Designing a minibinder against bacterial ribosomal protein uS5

The starting design is an 84-residue minibinder that rests its strands and loops against uS5, a protein of the small ribosomal subunit. All structures and binding outcomes here are computer predictions, not measurements.

Target: MEINRDEFKEVVVNIGRVTKVVKGGRRFRFNALVVVGNKNGLVGFGLGKAKEVPDAIKKAVDDAFKNIIKVNVKGTTIAHDIEHKYNASKILLKPASEGTGVIAGGSARPVIELAGIKDILTKSLGSNNPYNVVRATIDALSRIKA

Starting design: MSLIERIKKVFEKNLTEVRKDFLFAKVKIPAKDLIDGDGNKIDYIEFTLVYDKNFKTYKIVLLQDFESKEQYEKAIEAIKKFLQ

Modelled complex:
Amino acid sequence: MEINRDEFKEVVVNIGRVTKVVKGGRRFRFNALVVVGNKNGLVGFGLGKAKEVPDAIKKAVDDAFKNIIKVNVKGTTIAHDIEHKYNASKILLKPASEGTGVIAGGSARPVIELAGIKDILTKSLGSNNPYNVVRATIDALSRIKA
Amino acid sequence: MSLIERIKKVFEKNLTEVRKDFLFAKVKIPAKDLIDGDGNKIDYIEFTLVYDKNFKTYKIVLLQDFESKEQYEKAIEAIKKFLQ
């Protein structure tokens, strides 16, 4: 299926900075973690590294579009409970009634919202590392049955 | 002035790039009693702001290093006060 990037929203979940000591001083390299989604069941995430923040974000966006997954959204929520672990992070997702809203921690929320889910209960256990939380959330959503 | 209006003015003055979903600004503000990672007094705090148009939030990314964690925290606090 052809992906039309104009239909997608993009969000930066995290920007990391690495300092390197080189001859003549210090320099920085930036890591960006981005989530993209069309709010209609398609969502992805990506990583980018660059010497400048805007460039790192661009690379992360390009990477995210290579890894789009389909989420089986049921109305405004999901069909069933699911949990998934990635490294030291575990995410639990539960359906919620209309009007509940997205109950999610910082790094999981953009994934869920950009997937088009409006009502859900989530719980994040273990590490709050943004990459692991985003990956666990994406993996959990990809495993939801129709 | 509300926080949203303050942030808009900072971006208007310091905008470096506009994208579909993001605004980028590069900002310098005066430093007070701050020392970089090499032990030199810093005249300005330099940072990038990244504004997310969809979620209406922003991120601060420092463009320089500091002598200690305490110095880093001073710089962040100065930036937050400037943005308020």
């Amino acid at each position: 299926m052809e992906i039309n990037r104009d239909e997608f929203k993009e969000v930066v979940v995290n920007i990391g900075r690495v300092t390197k000591v080189v001859k003549g001083g210090r320099r920085f390299r930036f890591n960006a973690l981005v989530v993209v989604g069309n709010k209609n069941g398609l969502v992805g995430f990506g990583l980018g590294k660059a010497k400048e923040v805007p460039d790192a974000i661009k690379k992360a966006v390009d990477d995210a579009f290579k890894n789009i997954i389909k989420v089986n959204v049921k109305g405004t929520t999901i069909a069933h409970d699911i949990e998934h672990k990635y490294n030291a992070s575990k995410i639990l997702l539960k359906p919620a009634s209309e009007g509940t809203g997205v109950i999610a921690g910082g790094s999981a929320r953009p994934v869920i919202e950009l997937a088009g889910i409006k009502d859900i209960l989530t719980k994040s256990l273990g590490s709050n590392n943004p990459y692991n939380v985003v990956r666990a959330t994406i993996d959990a959503l990809s495993r939801i049955k129709a | 002035m509300s926080l949203i209006e303050r942030i808009k003015k900072v971006f208007e003055k310091n905008l470096t790039e506009v994208r579909k979903d993001f605004l980028f600004a590069k900002v310098k503000i005066p430093a007070k009693d701050l020392i970089d990672g090499d032990g030199n007094k810093i005249d300005y705090i330099e940072f990038t702001l990244v504004y997310d148009k969809n979620f209406k939030t922003y991120k601060i990314v420092l463009l320089q290093d500091f002598e200690s964690k305490e110095q880093y925290e001073k710089a962040i606090e100065a930036i937050k006060k400037f943005l308020q």

The binder's F22, F24, T48, V50, K59 and V61 cover a largely nonpolar target surface, formed by V11, V12, I15 and F30 on strands and V53, P54 and I57 on a helix. Around it, binder loops reach the target's E10, R17 and R26. Each mutant is compared with the baseline, the best design up to that point. Substitutions always refer to the binder.

The first mutant, N54I+L63S, changes two loop residues: N54 lies against target K9, and L63 against target F30. For this variant, the predicted strength of binding shrinks sharply. No reliable bound arrangement emerges, so there are no new contacts to read. Removing a leucine from an aromatic partner is one plausible cost.

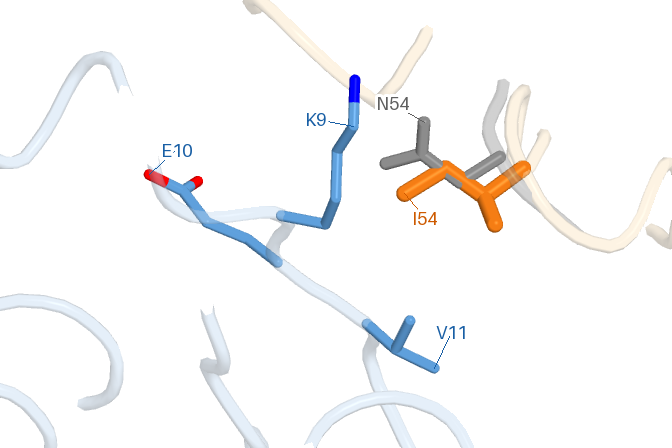
N54I beside target K9, E10 and V11, with the old side chain gray, the new one orange and target residues blue. These views use one predicted model apiece and draw its polar contacts as dashes; the discussion ignores those that don't recur across predictions.

In R19L+K59Y+L62F+L63Q, R19 starts out hydrogen-bonded to the backbone of target P54, K59 covers target V12, V13 and I15, the L62 backbone bonds to target R17, and L63 meets target F30. The mutant's modelled hold on the target is much weaker. Y59 gains a hydrogen bond to the target V12 backbone and F62 keeps its bond, but L19 shifts to target I57 and Q63 only grazes F30. The losses at 19 and 63 probably outweigh the gain.

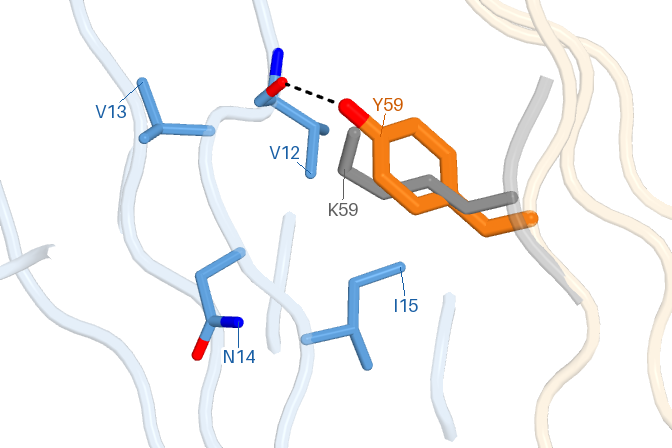
K59Y beside target V12, V13, N14 and I15.

R19M+K20E+L62T+D65M replaces R19, K20 and L62, which hydrogen-bond to target P54, F8 and R17 respectively, and D65, which forms a salt bridge with R17. The predicted verdict is greatly reduced binding. The complex cannot be placed with confidence, perhaps because several polar anchors go at once.

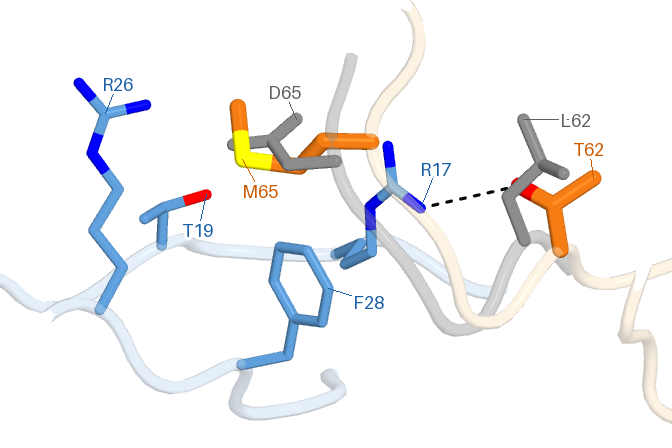
D65M and L62T beside target R17, T19, R26 and F28.

R19H+F55E alters the arginine on target P54 and a loop phenylalanine touching target V11, P110, E113 and L114. With this pair, the binder is predicted to hold the target far less firmly. H19 moves to target K58, giving up the P54 bond. E55 keeps V11 but sits near the negative E113, so repulsion may add to the cost.

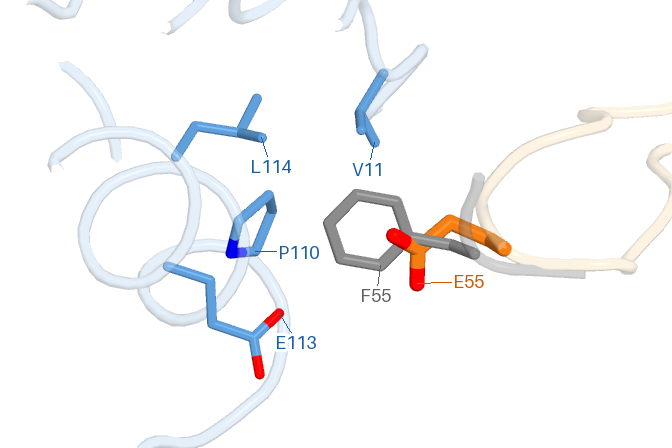
F55E beside target V11, P110, E113 and L114.

G37D+N54Q changes a loop glycine whose backbone bonds to target R26 and the asparagine against target K9. Here the computed strength of binding falls steeply. D37 trades the backbone bond for a salt bridge with R26, while Q54 hardly reaches K9. The loop may need glycine's flexibility, or position 54 may favor the shorter amide.

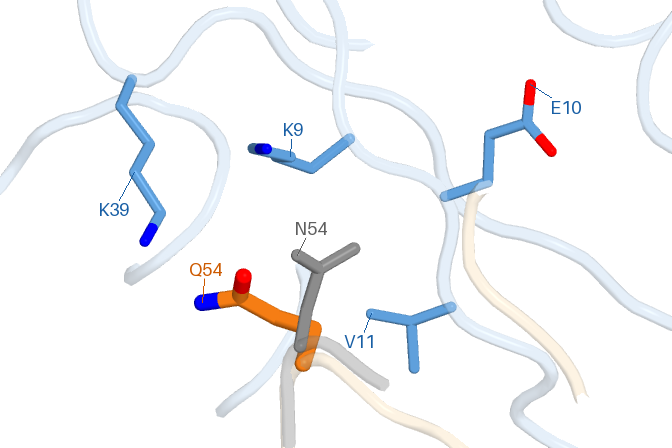
N54Q beside target K9, E10, V11 and K39.

K59H+Y72E replaces the strand lysine over target V12, V13 and I15, and a helix tyrosine with no lasting target contact. In this mutant, the predicted hold is stronger. H59 stays on V12 and I15 and hydrogen-bonds to the V12 backbone. The binder's D52 and N54 gain bonds to the target backbone at V12 and E10, and D65 pairs with target R26. E72 makes no steady contact, so better pairing along the target strand is the likelier explanation. Both substitutions enter the baseline.

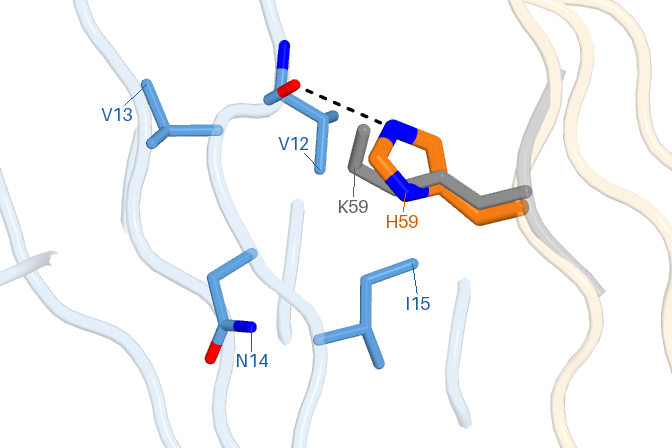
K59H beside target V12, V13, N14 and I15.

T48V+F55Q changes a strand threonine on target V53 and the phenylalanine now touching target V11, P110 and E113. The predicted verdict is improved binding. V48 offers V53 a wholly nonpolar side chain of similar size, which plausibly suits it better. Q55 keeps only V11, suggesting that the reach to P110 is dispensable, and unlike glutamate it brings no charge toward E113. Both are carried forward.

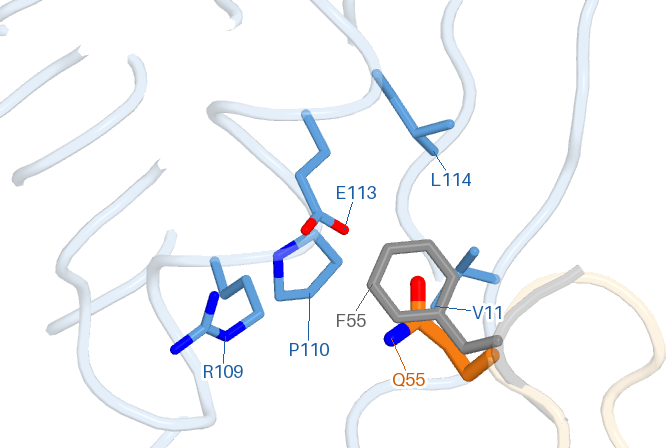
F55Q beside target V11, R109, P110, E113 and L114.

In F22I+D52E, the original F22 spans target E10, V11, V12 and I57, while D52 touches V11 and bonds to the V12 backbone. With these substitutions, the modelled binder holds the target less firmly. E52 retains the aspartate's contacts, but I22 only brushes V12 and I57, and binder R19 leaves target P54 for E10. Isoleucine seems too small to bridge the target's strand and helix.

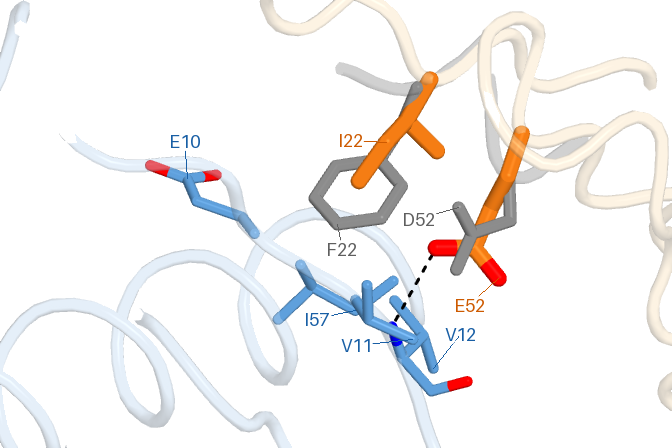
F22I and D52E beside target E10, V11, V12 and I57.

F24L+D52Q changes the phenylalanine on target P54 and I57, along with the aspartate at target V11 and V12. For this mutant, the expected strength of binding drops. L24 touches the same partners, Q52 keeps the backbone bond but loses V11, and binder R19 again leaves P54. A broad ring at 24 may help seat the neighboring loop, though position 52 could also be responsible.

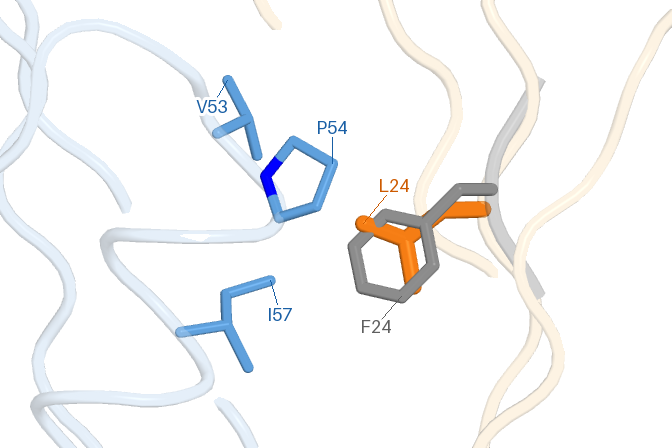
F24L beside target V53, P54 and I57.

R19D+K20R+D21I+F22V rewrites a stretch in which R19, K20 and D21 bond to the target backbone at P54, F8 and E10, and F22 spans target E10 through V12 and I57. The computed hold is far weaker. R20 forms a salt bridge with E10 and I21 rests on it, but all those backbone bonds are gone. D19 has no stable partner, and V22 scarcely reaches the surface. A new charge pair apparently cannot replace this anchoring.

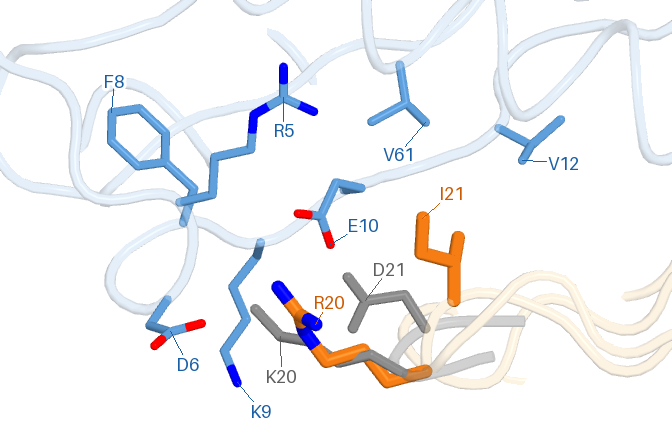
K20R and D21I beside target R5, D6, F8, K9, E10, V12 and V61.

F24Y+L62V alters the ring on target P54 and I57 and the strand leucine whose backbone bonds to target R17. The predicted verdict is reduced binding. V62 preserves that bond, whereas Y24 slides from I57 toward V53 and binder R19 loses P54. The added hydroxyl may fit this nonpolar spot poorly.

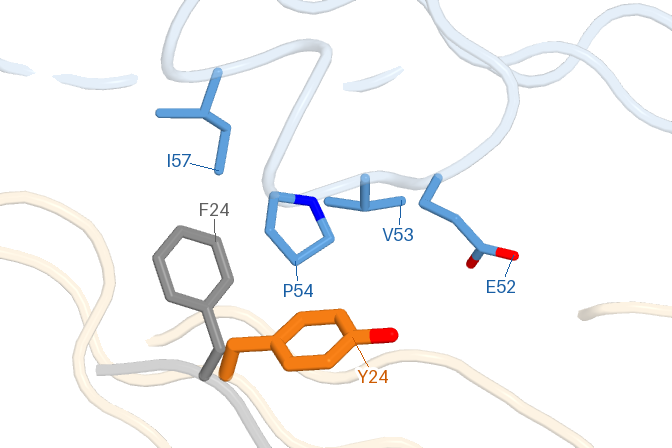
F24Y beside target E52, V53, P54 and I57.

Q55Y+L62N replaces the glutamine on target V11 and that same leucine at target R17. With this pair, the binder is expected to hold much less firmly. No dependable complex results, leaving the cause unclear. Asparagine is a poor strand former and might unsettle the backbone at 62.

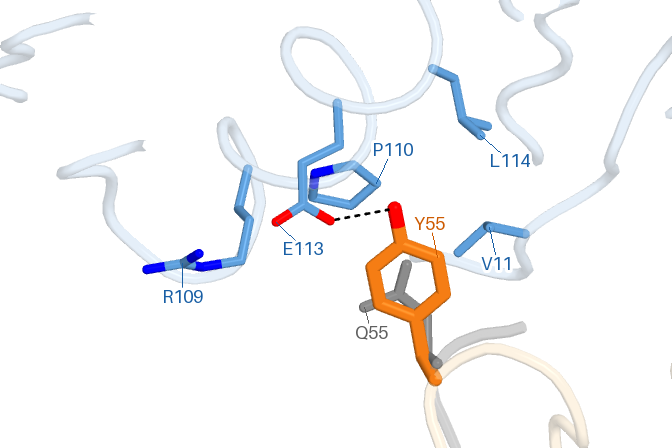
Q55Y beside target V11, R109, P110, E113 and L114.

In E17N+F22L+V50A+D65N, E17 initially just skims target P54, F22 spans the target's strand and helix, V50 covers target I15 and I57, and D65 pairs with target R26 beside F28. The predicted strength of binding shrinks greatly. N17 settles on P54 as binder R19 leaves it, L22 keeps only target V12, and A50 nearly loses I15. N65 exchanges the salt bridge for a hydrogen bond to target R17. Thinner nonpolar packing and the lost charge probably both contribute.

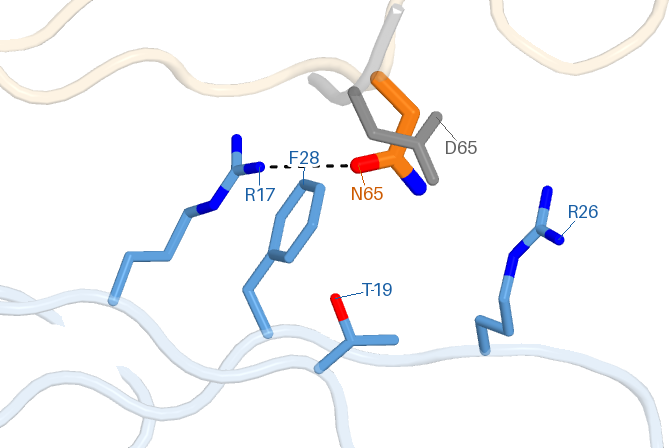
D65N beside target R17, T19, R26 and F28.

K20D+D38N+L63I+E72A changes K20, bonded to the target F8 backbone, D38, paired with target R26, L63, on target F30, and E72, at the fringe of target R17. In this mutant, the modelled hold is much weaker. I63 still meets F30, but D20, N38 and A72 have no lasting contacts. Removing acids near the target's arginines while adding one near its acidic N-terminal stretch likely spoils the charge match.

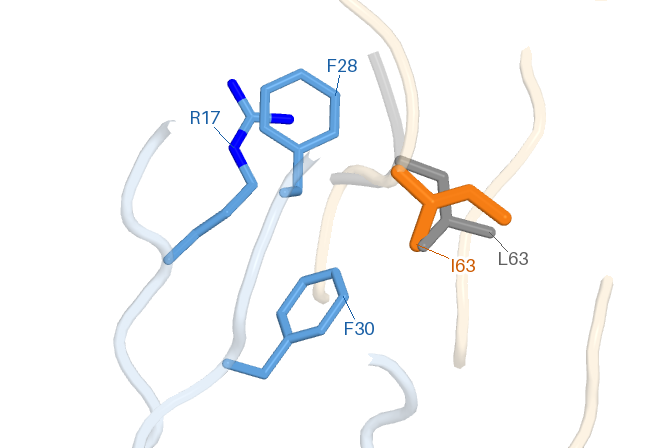
L63I beside target R17, F28 and F30.

K9E+I76L changes two binder helix residues, neither in steady contact with the target. The predicted verdict is essentially unchanged binding. The new side chains also stay clear of the interface, which probably explains the tolerance. The baseline stays as it is.

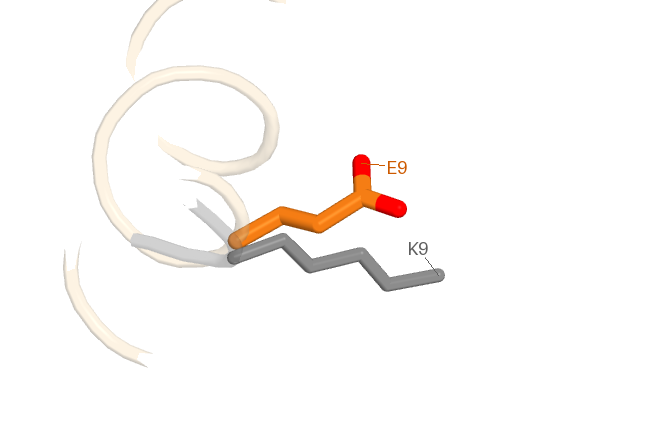
K9E, with no target residue close enough to be drawn.

I4K+V18E+H59F+Q64N changes I4 and V18, which lack steady target contacts, H59, which covers target V12 and I15 and bonds to the V12 backbone, and Q64, whose backbone bonds to target R17. With this set, the binder is predicted to hold the target more firmly. K4 and E18 remain out of contact, and N64 keeps the bond. F59 covers V12, V13 and I15, while binder Q55 picks up a bond to the V12 backbone. Fuller nonpolar coverage with continued hydrogen bonding is a plausible reason, although no one substitution can be credited. All four join the baseline.

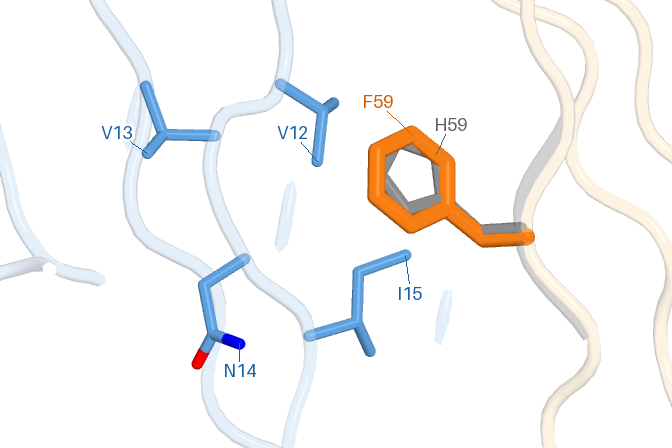
H59F beside target V12, V13, N14 and I15.

E17K+D21N replaces the glutamate skimming target P54 and the aspartate that bonds to the target E10 backbone despite their like charges. The computed strength of binding falls sharply. K17 finds no partner, and N21 is left only loosely near E10. The binder's R19 and K20 both turn to E10, abandoning target P54 and the D6 backbone respectively. D21 may therefore organize this loop, which would outweigh its apparent repulsion.

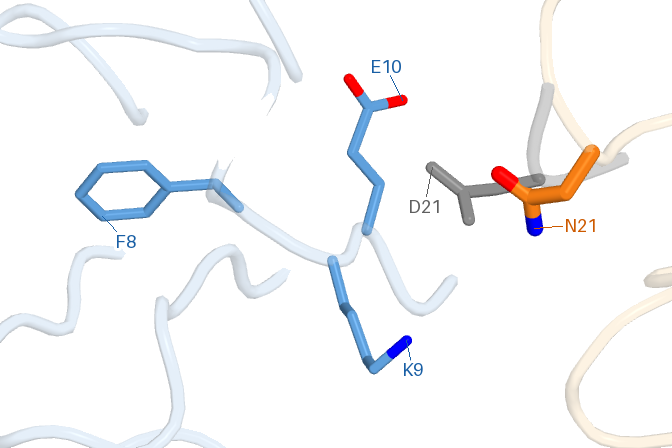
D21N beside target F8, K9 and E10.

V48E+L63E changes the valine on target V53 and the leucine on target F30. In this mutant, the predicted hold is weaker. E48 shifts to target P54, E63 loses F30, and both lie near the negative target E52. Binder K26 gains a salt bridge with E52, but this evidently does not offset the lost packing and likely repulsion.

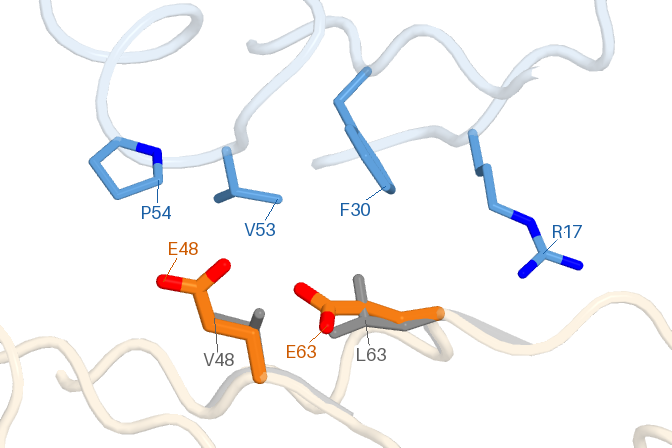
L63E and V48E beside target R17, F30, V53 and P54.

The best design overall carries I4K+V18E+T48V+F55Q+K59F+Q64N+Y72E relative to the start. It is predicted to bind far better, with a confidently modelled interface.

Final design: MSLKERIKKVFEKNLTEERKDFLFAKVKIPAKDLIDGDGNKIDYIEFVLVYDKNQKTYFIVLLNDFESKEQEEKAIEAIKKFLQ

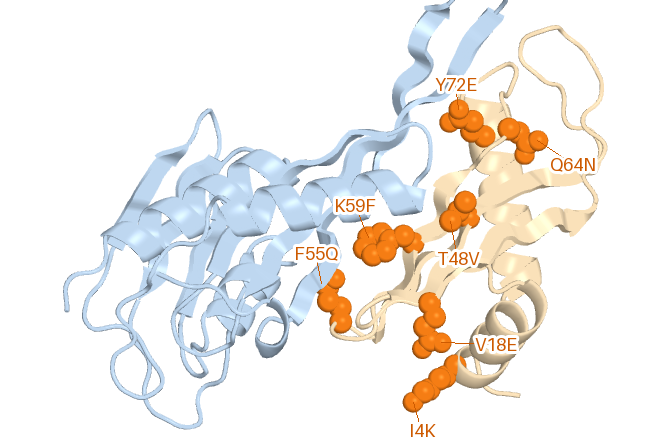
The whole final complex, with the target pale blue, the binder pale orange and side chains that differ from the start as orange spheres.

The predictions favor a well-filled nonpolar center, though every mutant combines substitutions, so individual preferences remain inferences. Phenylalanines at binder positions 22, 24 and 59 cover the target's V11 to I15 strand and its helix at P54 and I57. Valines at 48, 50 and 61 fill in over target V53, I15 and F30, with L63 also on F30.

Around that center, the predictions favor polar side chains that reach the target's backbone: R19 to P54, K20 to D6 and F8, D21 and N54 to E10, and D52 and Q55 to V12. The binder's backbone at L62 and N64 bonds to target R17. Acids suit the target's arginines, with D38 and D65 pairing with R26 and E72 with R17.

The predictions argue against shrinking the side chains at 22, 24 and 50, adding a hydroxyl at 24, or placing acids near target E52 or E113. They also disfavor disturbing the binder's 19 to 21 loop, since a new salt bridge to target E10 repeatedly accompanies lost backbone bonds and weaker modelled binding.